A lone phenylalanine stands among the leucines, threonines and arginines of a largely helical site on the target, a resolvase/invertase-type recombinase catalytic domain-containing protein from Nocardia cyriacigeorgica.

The target's sequence: MIPSHFENSILHTHPNPPSAARLPRPHAIGYLRADRTTNPGFTHARLRLLAIAHGYHLTHILTVPGQDPTTDLLRLLRTLTPDTEAILTPDPTHLTDRQTHVLRTFCALHTGGDLHPRVHIAR

The starting binder, a nanobody: QVQLVQSGGGLVQAGGSLRLSCAASVRDAIIVFFGWYRQAPGKQRELVADILSDGSASYADSGKGRFTISRDNAKNTVYLQMNRLKPEDTAVYYCHAIYNDGRAQHAWGQGTQVTVSS

Computed backbone of the complex, before any changes:
Amino acid sequence: MIPSHFENSILHTHPNPPSAARLPRPHAIGYLRADRTTNPGFTHARLRLLAIAHGYHLTHILTVPGQDPTTDLLRLLRTLTPDTEAILTPDPTHLTDRQTHVLRTFCALHTGGDLHPRVHIAR
Amino acid sequence: QVQLVQSGGGLVQAGGSLRLSCAASVRDAIIVFFGWYRQAPGKQRELVADILSDGSASYADSGKGRFTISRDNAKNTVYLQMNRLKPEDTAVYYCHAIYNDGRAQHAWGQGTQVTVSS
């Protein structure tokens, strides 16, 4: 309709409605090593099902070569956002202990069926 | 809430060296990751090098063997030593950090111009 009078003249009677359809889902990133993955299609499907089972929005799956753990970790870290709450892997062999330690300061890890909660770092 | 303050750019002749610095203004956060990116006119921003808190680093091929990333954790400062500079290294260089304030957060510096003349 023609704004015959601008909404400002009806102060405080026109609040922006909240986004209310449903609660936002926490985000997860799938992570797997190519050198530990024999069936990528099956593995991707398993990660998507794991995300659904735990109520995550799976934003993407990052596949790394697996021969350089430092480079692989840095690639994953660059994809983290404030909404990332979990990393999902097919099983524990896709992450080294060092990678696990670093990543748990940011988010939880699901390595197959096992959950490793986020660890807060004391100051 | 972390702010990154960059310094150390400028004009240099080919074959020369520059050291870029980027200091993070933090009080109660740990910078887990620093990275350097660059963007030449008309090109996409590209990764140059990055480094974790334990000093583990990785390098893009374009600067491997010529560039060295390092960090001083006590000062929350990251450096990029660039040696044997070429005209194709001319770009705006950006500092990047990932830190933990309860969630993964990203911070970017304002950029510094590096110009390499032949």
């Amino acid at each position: 309709m023609i704004p015959s009078h601008f909404e400002n003249s009806i102060l405080h009677t026109h609040p922006n409605p909240p986004s209310a359809a449903r609660l936002p889902r926490p985000h997860a990133i799938g992570y797997l090593r190519a050198d530990r993955t024999t069936n990528p299609g099956f593995t991707h499907a398993r990660l998507r099902l794991l995300a659904i089972a735990h109520g995550y929005h799976l934003t993407h799956i990052l596949t790394v070569p697996g021969q350089d753990p430092t480079t692989d970790l840095l690639r994953l870290l660059r994809t983290l956002t404030p909404d990332t709450e979990a990393i999902l892997t097919p099983d524990p062999t896709h992450l080294t202990d060092r990678q696990t330690h670093v990543l748990r300061t940011f988010c939880a890890l699901h390595t197959g069926g096992d959950l490793h909660p986020r660890v807060h770092i004391a100051r | 809430q972390v702010q990154l303050v960059q310094s150390g750019g400028g004009l240099v002749q080919a074959g020369g060296s520059l050291r870029l610095s980027c200091a993070a203004s933090v009080r109660d956060a740990i910078i887990v990751f620093f990275g350097w990116y660059r963007q030449a006119p008309g090109k996409q921003r590209e990764l140059v090098a990055d480094i974790l808190s334990d000093g583990s680093a990785s390098y893009a091929d374009s600067g491997k063997g010529r560039f060295t990333i390092s960090r001083d954790n006590a000062k929350n400062t990251v450096y990029l030593q660039m040696n044997r500079l070429k005209p194709e290294d001319t770009a705006v260089y950006y500092c990047h950090a990932i830190y933990n304030d309860g969630r993964a957060q990203h911070a970017w510096g304002q950029g510094t111009q590096v110009t390499v003349s032949s």

Numbering runs sequentially along each chain, with no antibody scheme. All structures, and all verdicts on binding, come from computation rather than experiment. Each variant is built on and compared with the working design, the best so far, and only substitutions that improve on it are carried forward. Substitutions are always in the binder.

Problem: What follows from making Asn100Tyr and His106Ile together in CDR3?

Solution: The variant underperforms in silico. In the working design, Asn100 hydrogen-bonds to the backbone of target Thr105 and rests on target Phe106, while the binder's His106 lies against target Arg78 and bonds to the backbone of target Leu80. The variant cannot be placed reliably, so its contacts are unknown. Isoleucine has no polar group and tyrosine holds its own much farther out, so either could cost a bond.

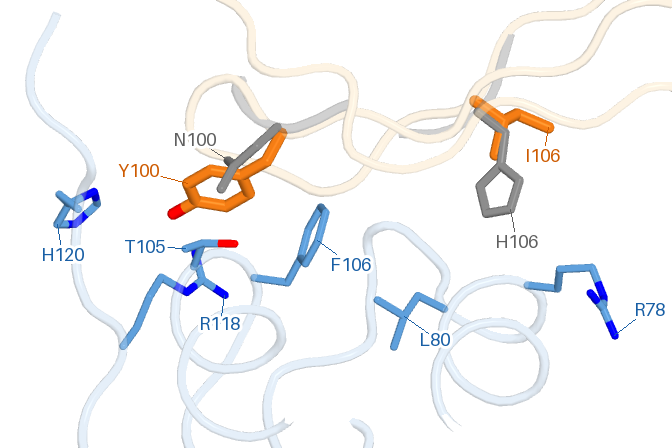
Asn100Tyr and His106Ile overlaid on the earlier pose near target Arg78, Leu80, Thr105 and Phe106, with old side chains gray, new ones orange and target residues blue. Only one of the repeated predictions is pictured each time, with dashes for its possible hydrogen bonds; the discussion ignores those that don't recur across predictions.

Problem: How do Ser56Thr in CDR2 and Tyr99Phe in CDR3 fare?

Solution: Together they are predicted to impair binding. Ser56 hydrogen-bonds to target Arg98, and Tyr99 only grazes target Phe106. Both changes are conservative, adding a methyl and removing a hydroxyl, and with the variant's pose uncertain, the contacts do not explain the loss.

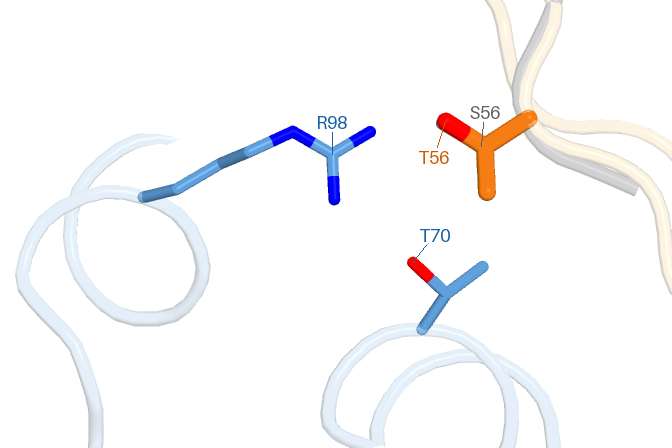
Ser56Thr overlaid on the earlier pose, with target Thr70 and Arg98.

Problem: What comes of Asp50Tyr in CDR2 with Ile98Val in CDR3?

Solution: The pair is expected to hurt. Asp50 lies against target Leu74 and forms a salt bridge with target Arg78, while the binder's Ile98 meets target Leu77 and Phe106. No dependable pose emerges, but tyrosine gives up the negative charge and valine offers less nonpolar surface. Either may be responsible.

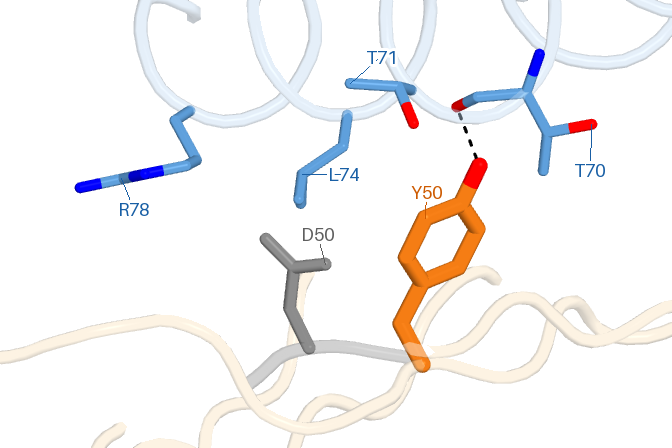
Asp50Tyr with target Thr70, Thr71, Leu74 and Arg78.

Problem: What does Ile98Asp do alone in CDR3?

Solution: It is predicted to be very harmful, and the binder's position becomes uncertain. The isoleucine sits against target Leu77 and Phe106, both hydrophobic. Aspartate would probably have to shed water there with no charged partner to compensate, which suggests that this spot needs a nonpolar side chain.

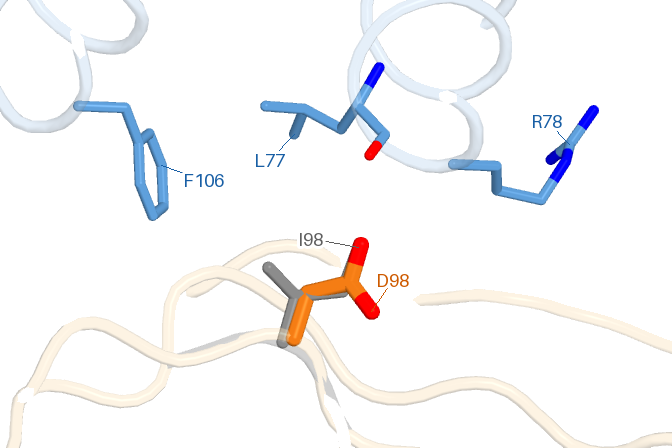
Ile98Asp overlaid on the earlier pose, with target Leu77, Arg78 and Phe106.

Problem: What happens with Ile30Asp in CDR1 and Ala57Leu in CDR2?

Solution: This variant underperforms in silico. Ile30 leans on target Ile121 and Arg123, and Ala57 just brushes target Thr70. Aspartate might pair with the arginine but is a poor neighbour for isoleucine, and leucine needs more room than alanine. The modelled complex is too doubtful to say which matters.

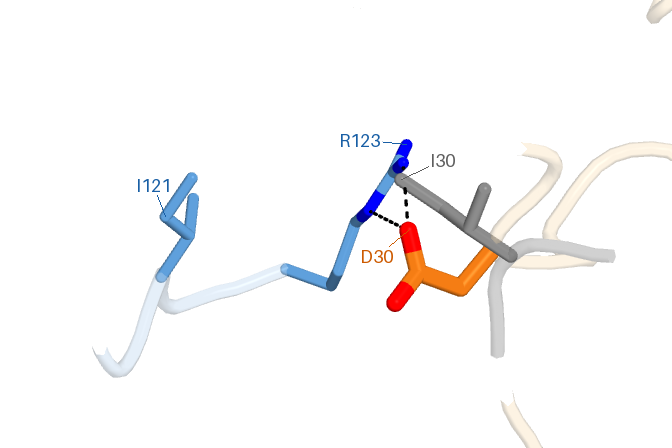
Ile30Asp with target Ile121 and Arg123.

Problem: What is the effect of Ser58Trp in CDR2 plus Gln105Lys in CDR3?

Solution: The prediction is that they impair binding. Both original residues are marginal, with Ser58 skimming target Thr71 and Leu74, and the binder's Gln105 skimming target Pro82. The new arrangement is unresolved. Tryptophan's bulk or lysine's charge could be at fault, as a light contact need not mean spare room.

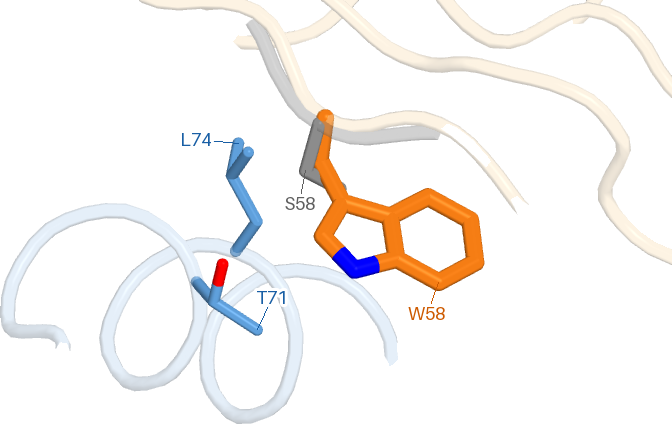
Ser58Trp overlaid on the earlier pose, with target Thr71 and Leu74.

Problem: How does Ser56Ala in CDR2 combine with Tyr99Arg in CDR3?

Solution: The combination is expected to hurt, and it yields no trustworthy pose. Alanine lacks the hydroxyl that bonds to target Arg98, and arginine brings a positive charge to where Tyr99 glances off target Phe106. Their effects cannot be separated.

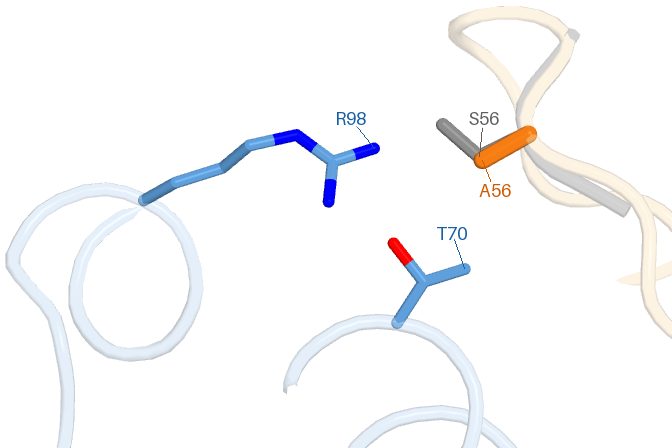
Ser56Ala overlaid on the earlier pose, with target Thr70 and Arg98.

Problem: What about Ser56Arg by itself?

Solution: It too is predicted to be harmful. Although the variant's contacts cannot be read, it puts a long, positive side chain where a small hydroxyl engages target Arg98, itself positive. Repulsion, crowding and the lost hydrogen bond are all plausible causes.

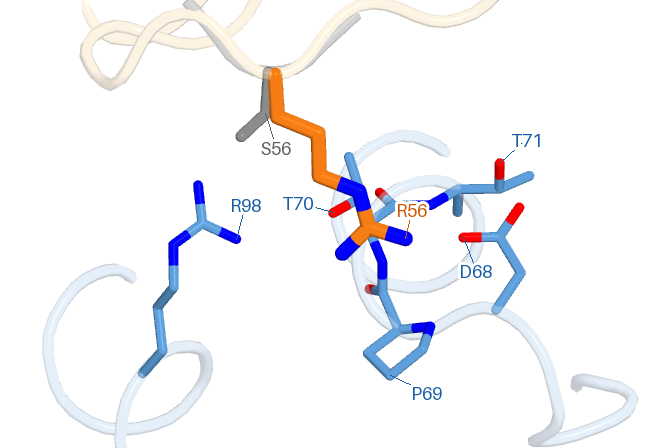
Ser56Arg overlaid on the earlier pose, with target Asp68, Pro69, Thr70, Thr71 and Arg98.

Problem: Where does Asn100Leu in CDR3 lead?

Solution: The variant underperforms in silico, with no settled pose. Leucine is close to asparagine in size and could still meet target Phe106, but it cannot hydrogen-bond to the backbone of target Thr105. The amide therefore seems worth more here than extra hydrophobic surface.

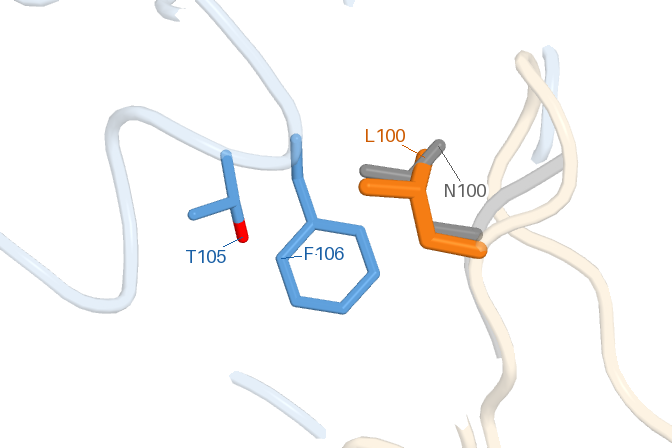
Asn100Leu overlaid on the earlier pose, with target Thr105 and Phe106.

Problem: What do Asn100Tyr and Arg103Tyr do to CDR3?

Solution: They are predicted to impair binding. Arg103 rests on target Pro82 and hydrogen-bonds to its backbone, much as Asn100 bonds to target Thr105. Rigid rings may fail to reproduce these links, though the pose is too unreliable to tell or to divide the blame.

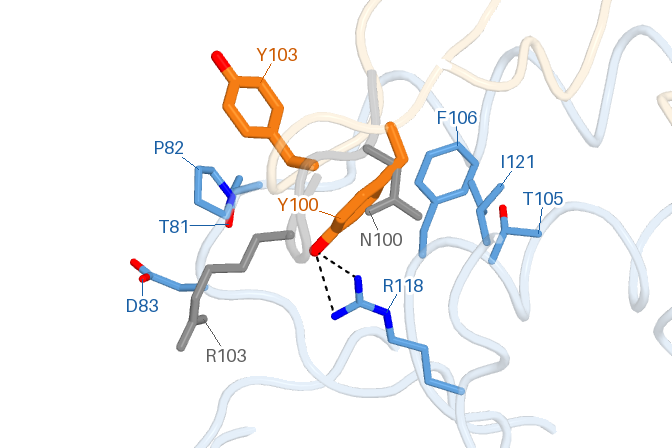
Asn100Tyr and Arg103Tyr with target Thr81, Pro82, Asp83, Thr105, Phe106, Arg118 and Ile121.

Problem: How does Val32Trp in CDR1 perform?

Solution: It is expected to hurt. Val32 nestles against target Phe106, whereas the tryptophan variant finds no convincing placement. Aromatic rings often pair well, but this one is probably too large for the space.

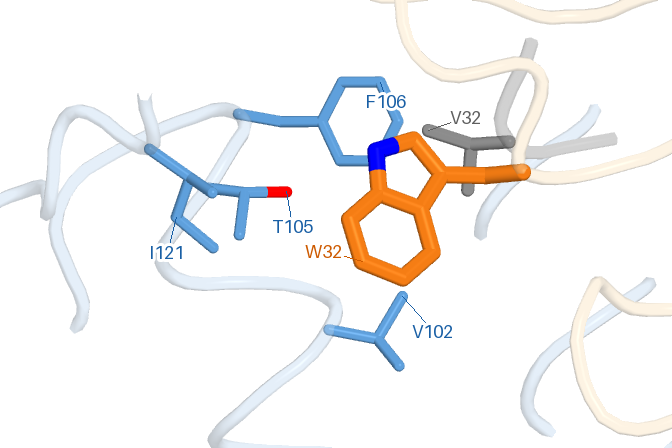
Val32Trp with target Val102, Thr105, Phe106 and Ile121.

Problem: What results from Ser56Thr in CDR2 alongside Gly102Thr in CDR3?

Solution: The variant underperforms badly in silico, and its pose is in doubt. The binder's Gly102 hydrogen-bonds through its backbone to target Arg118. Glycine allows backbone shapes that threonine resists, so the loop may be distorted, although Ser56Thr, beside target Arg98, may share the cost.

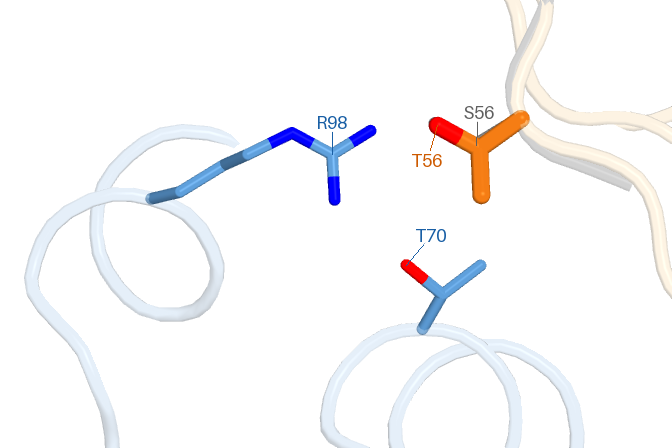
Ser56Thr overlaid on the earlier pose, with target Thr70 and Arg98.

Problem: And Leu52Asp in CDR2 with Gly102Leu in CDR3?

Solution: These are predicted to impair binding severely. Leu52 sits on target Leu73 and Leu74, an unwelcoming surface for a charge, and the glycine that bonds to target Arg118 again gains a side chain. Both are plausible causes, but no firm pose is available to check either.

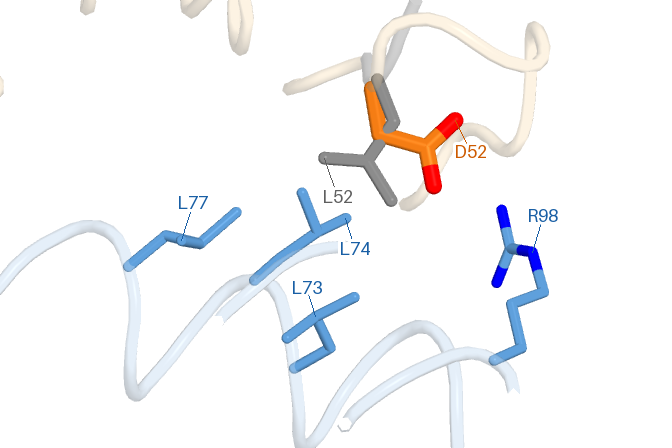
Leu52Asp overlaid on the earlier pose, with target Leu73, Leu74, Leu77 and Arg98.

Problem: What does Asp54Ile in CDR2 do when paired with Asn100Tyr in CDR3?

Solution: The pair is expected to hurt greatly, and the binder cannot be positioned with confidence. Isoleucine cannot keep the salt bridge from Asp54 to target Arg98, and the amide that bonds to target Thr105 is gone too. The other Asn100Tyr variants lose less, which hints that the bridge matters, though each carries its own second substitution.

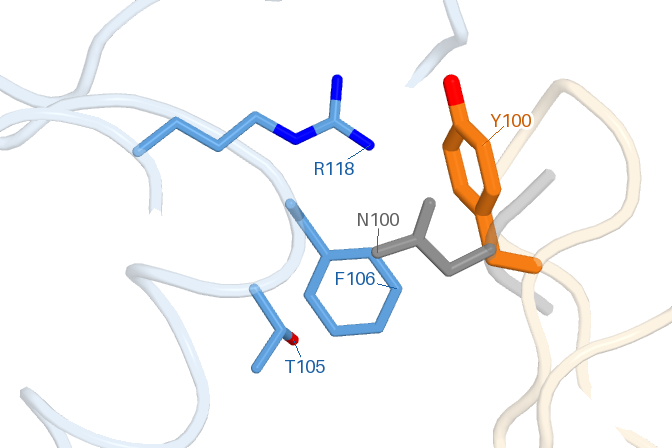
Asn100Tyr with target Thr105, Phe106 and Arg118.

Problem: How do Val32Asp and Phe33Glu in CDR1 turn out?

Solution: The variant strongly outperforms in silico and becomes the working design. Asp32 stays against target Phe106, as valine does. Phe33 lies on target Leu74 and Arg78, whereas Glu33 keeps only Leu74. Elsewhere, the binder's Ser58 settles onto target Thr71 and its Ile98 reaches target Arg78. Removing the ring may let the surfaces fit more closely, and negative charge may suit an arginine-rich site, but neither new residue shows a salt bridge and neither can be credited alone.

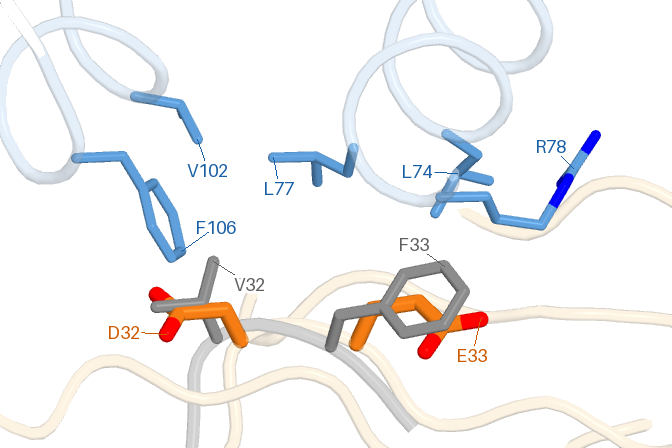
Phe33Glu and Val32Asp with target Leu74, Leu77, Arg78, Val102 and Phe106.

Problem: What follows from Asp28Tyr and Glu33Gln in CDR1?

Solution: They are predicted to improve binding, and both join the working design. Asp28 has no lasting contact, and Tyr28 only grazes target Arg123. Gln33 retains target Leu74, adds target Leu77 and hydrogen-bonds to the Leu74 backbone. Unlike glutamate, its neutral amide can donate a bond to a backbone carbonyl. That is an attractive explanation, though the tyrosine may contribute.

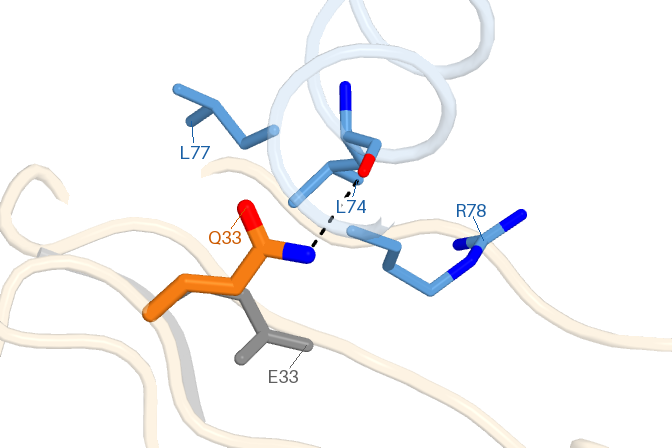
Glu33Gln with target Leu74, Leu77 and Arg78.

Problem: What does Asp32Val, a return to the starting residue, do in CDR1?

Solution: It is expected to help, and it is carried forward. Both side chains touch target Phe106, so the contacts alone do not explain the gain. A compact nonpolar group probably suits the ring better than a charge does. This also suggests that the earlier large gain owes more to replacing Phe33 than to Asp32.

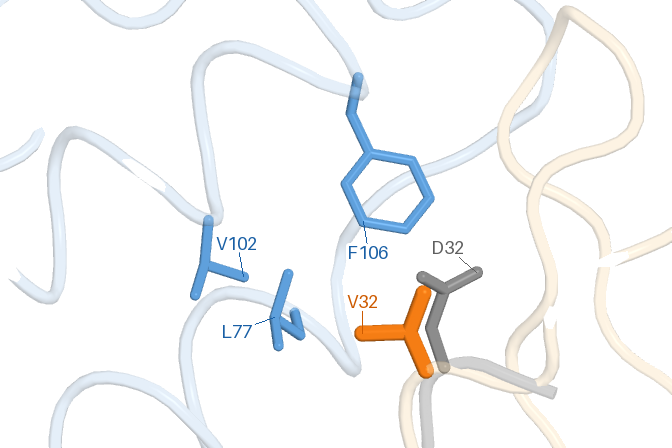
Asp32Val with target Leu77, Val102 and Phe106.

Problem: What is the effect of Arg27Phe in CDR1?

Solution: It is predicted to be harmless but no real help, so the working design keeps Arg27. Neither side chain holds a steady contact with the target, which probably explains why so large a chemical change matters so little.

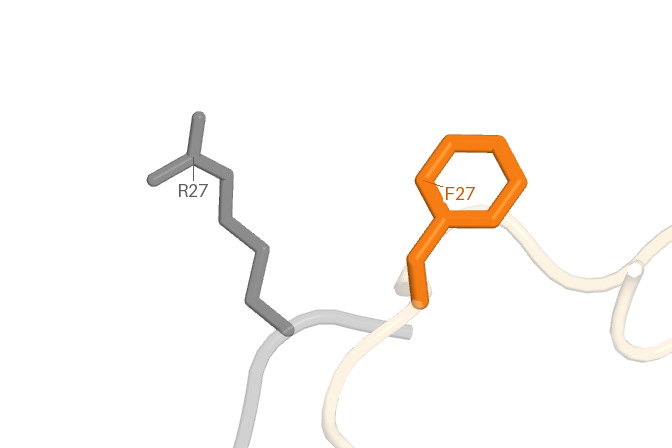
Arg27Phe, with the old binder overlaid on the new pose and no target residue near enough to draw.

The best design overall differs from the start by Asp28Tyr and Phe33Gln. It far outperforms the starting nanobody in silico, and its interface is modelled with confidence.

Its sequence: QVQLVQSGGGLVQAGGSLRLSCAASVRYAIIVQFGWYRQAPGKQRELVADILSDGSASYADSGKGRFTISRDNAKNTVYLQMNRLKPEDTAVYYCHAIYNDGRAQHAWGQGTQVTVSS

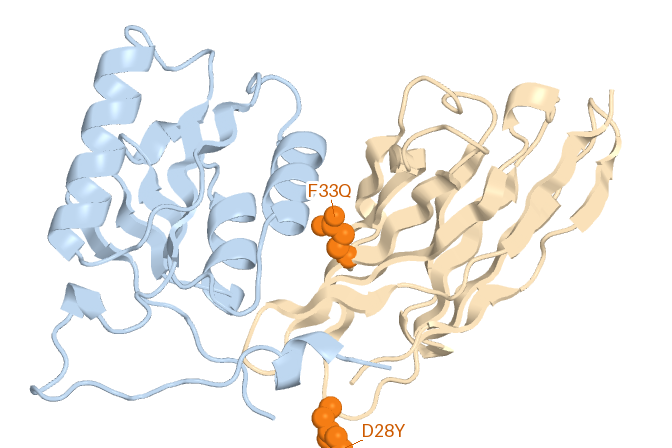
The whole final complex, with the target pale blue, the binder pale orange and side chains that differ from the start as orange spheres.

The predictions favor a binder that covers this target's hydrophobic patch with modestly sized nonpolar side chains: Val32 and Ile98 at target Phe106, Leu52 on target Leu73 and Leu74, Ala104 by target Leu80 and Phe106, and Ile30 on target Ile121. At binder position 33 they favor glutamine, which lies along target Leu74 and Leu77 while bonding to the backbone.

Around that patch, the favored design answers target Arg78 with Asp50, and target Arg98 with Asp54 and Ser56, while Ser58 hydrogen-bonds to target Thr71. Its CDR3 holds the target's backbone through Asn100, Arg103 and His106, and reaches target Arg118 through Gly102. Many of these residues change only in pairs, and Ala104 not at all, so their individual worth is less certain.

The clearest things to avoid, according to the predictions, are aspartate at binder position 98, aspartate or tryptophan at 32, arginine at 56 and leucine at 100. More tentatively, they also argue against giving Gly102 a side chain or giving up either salt bridge.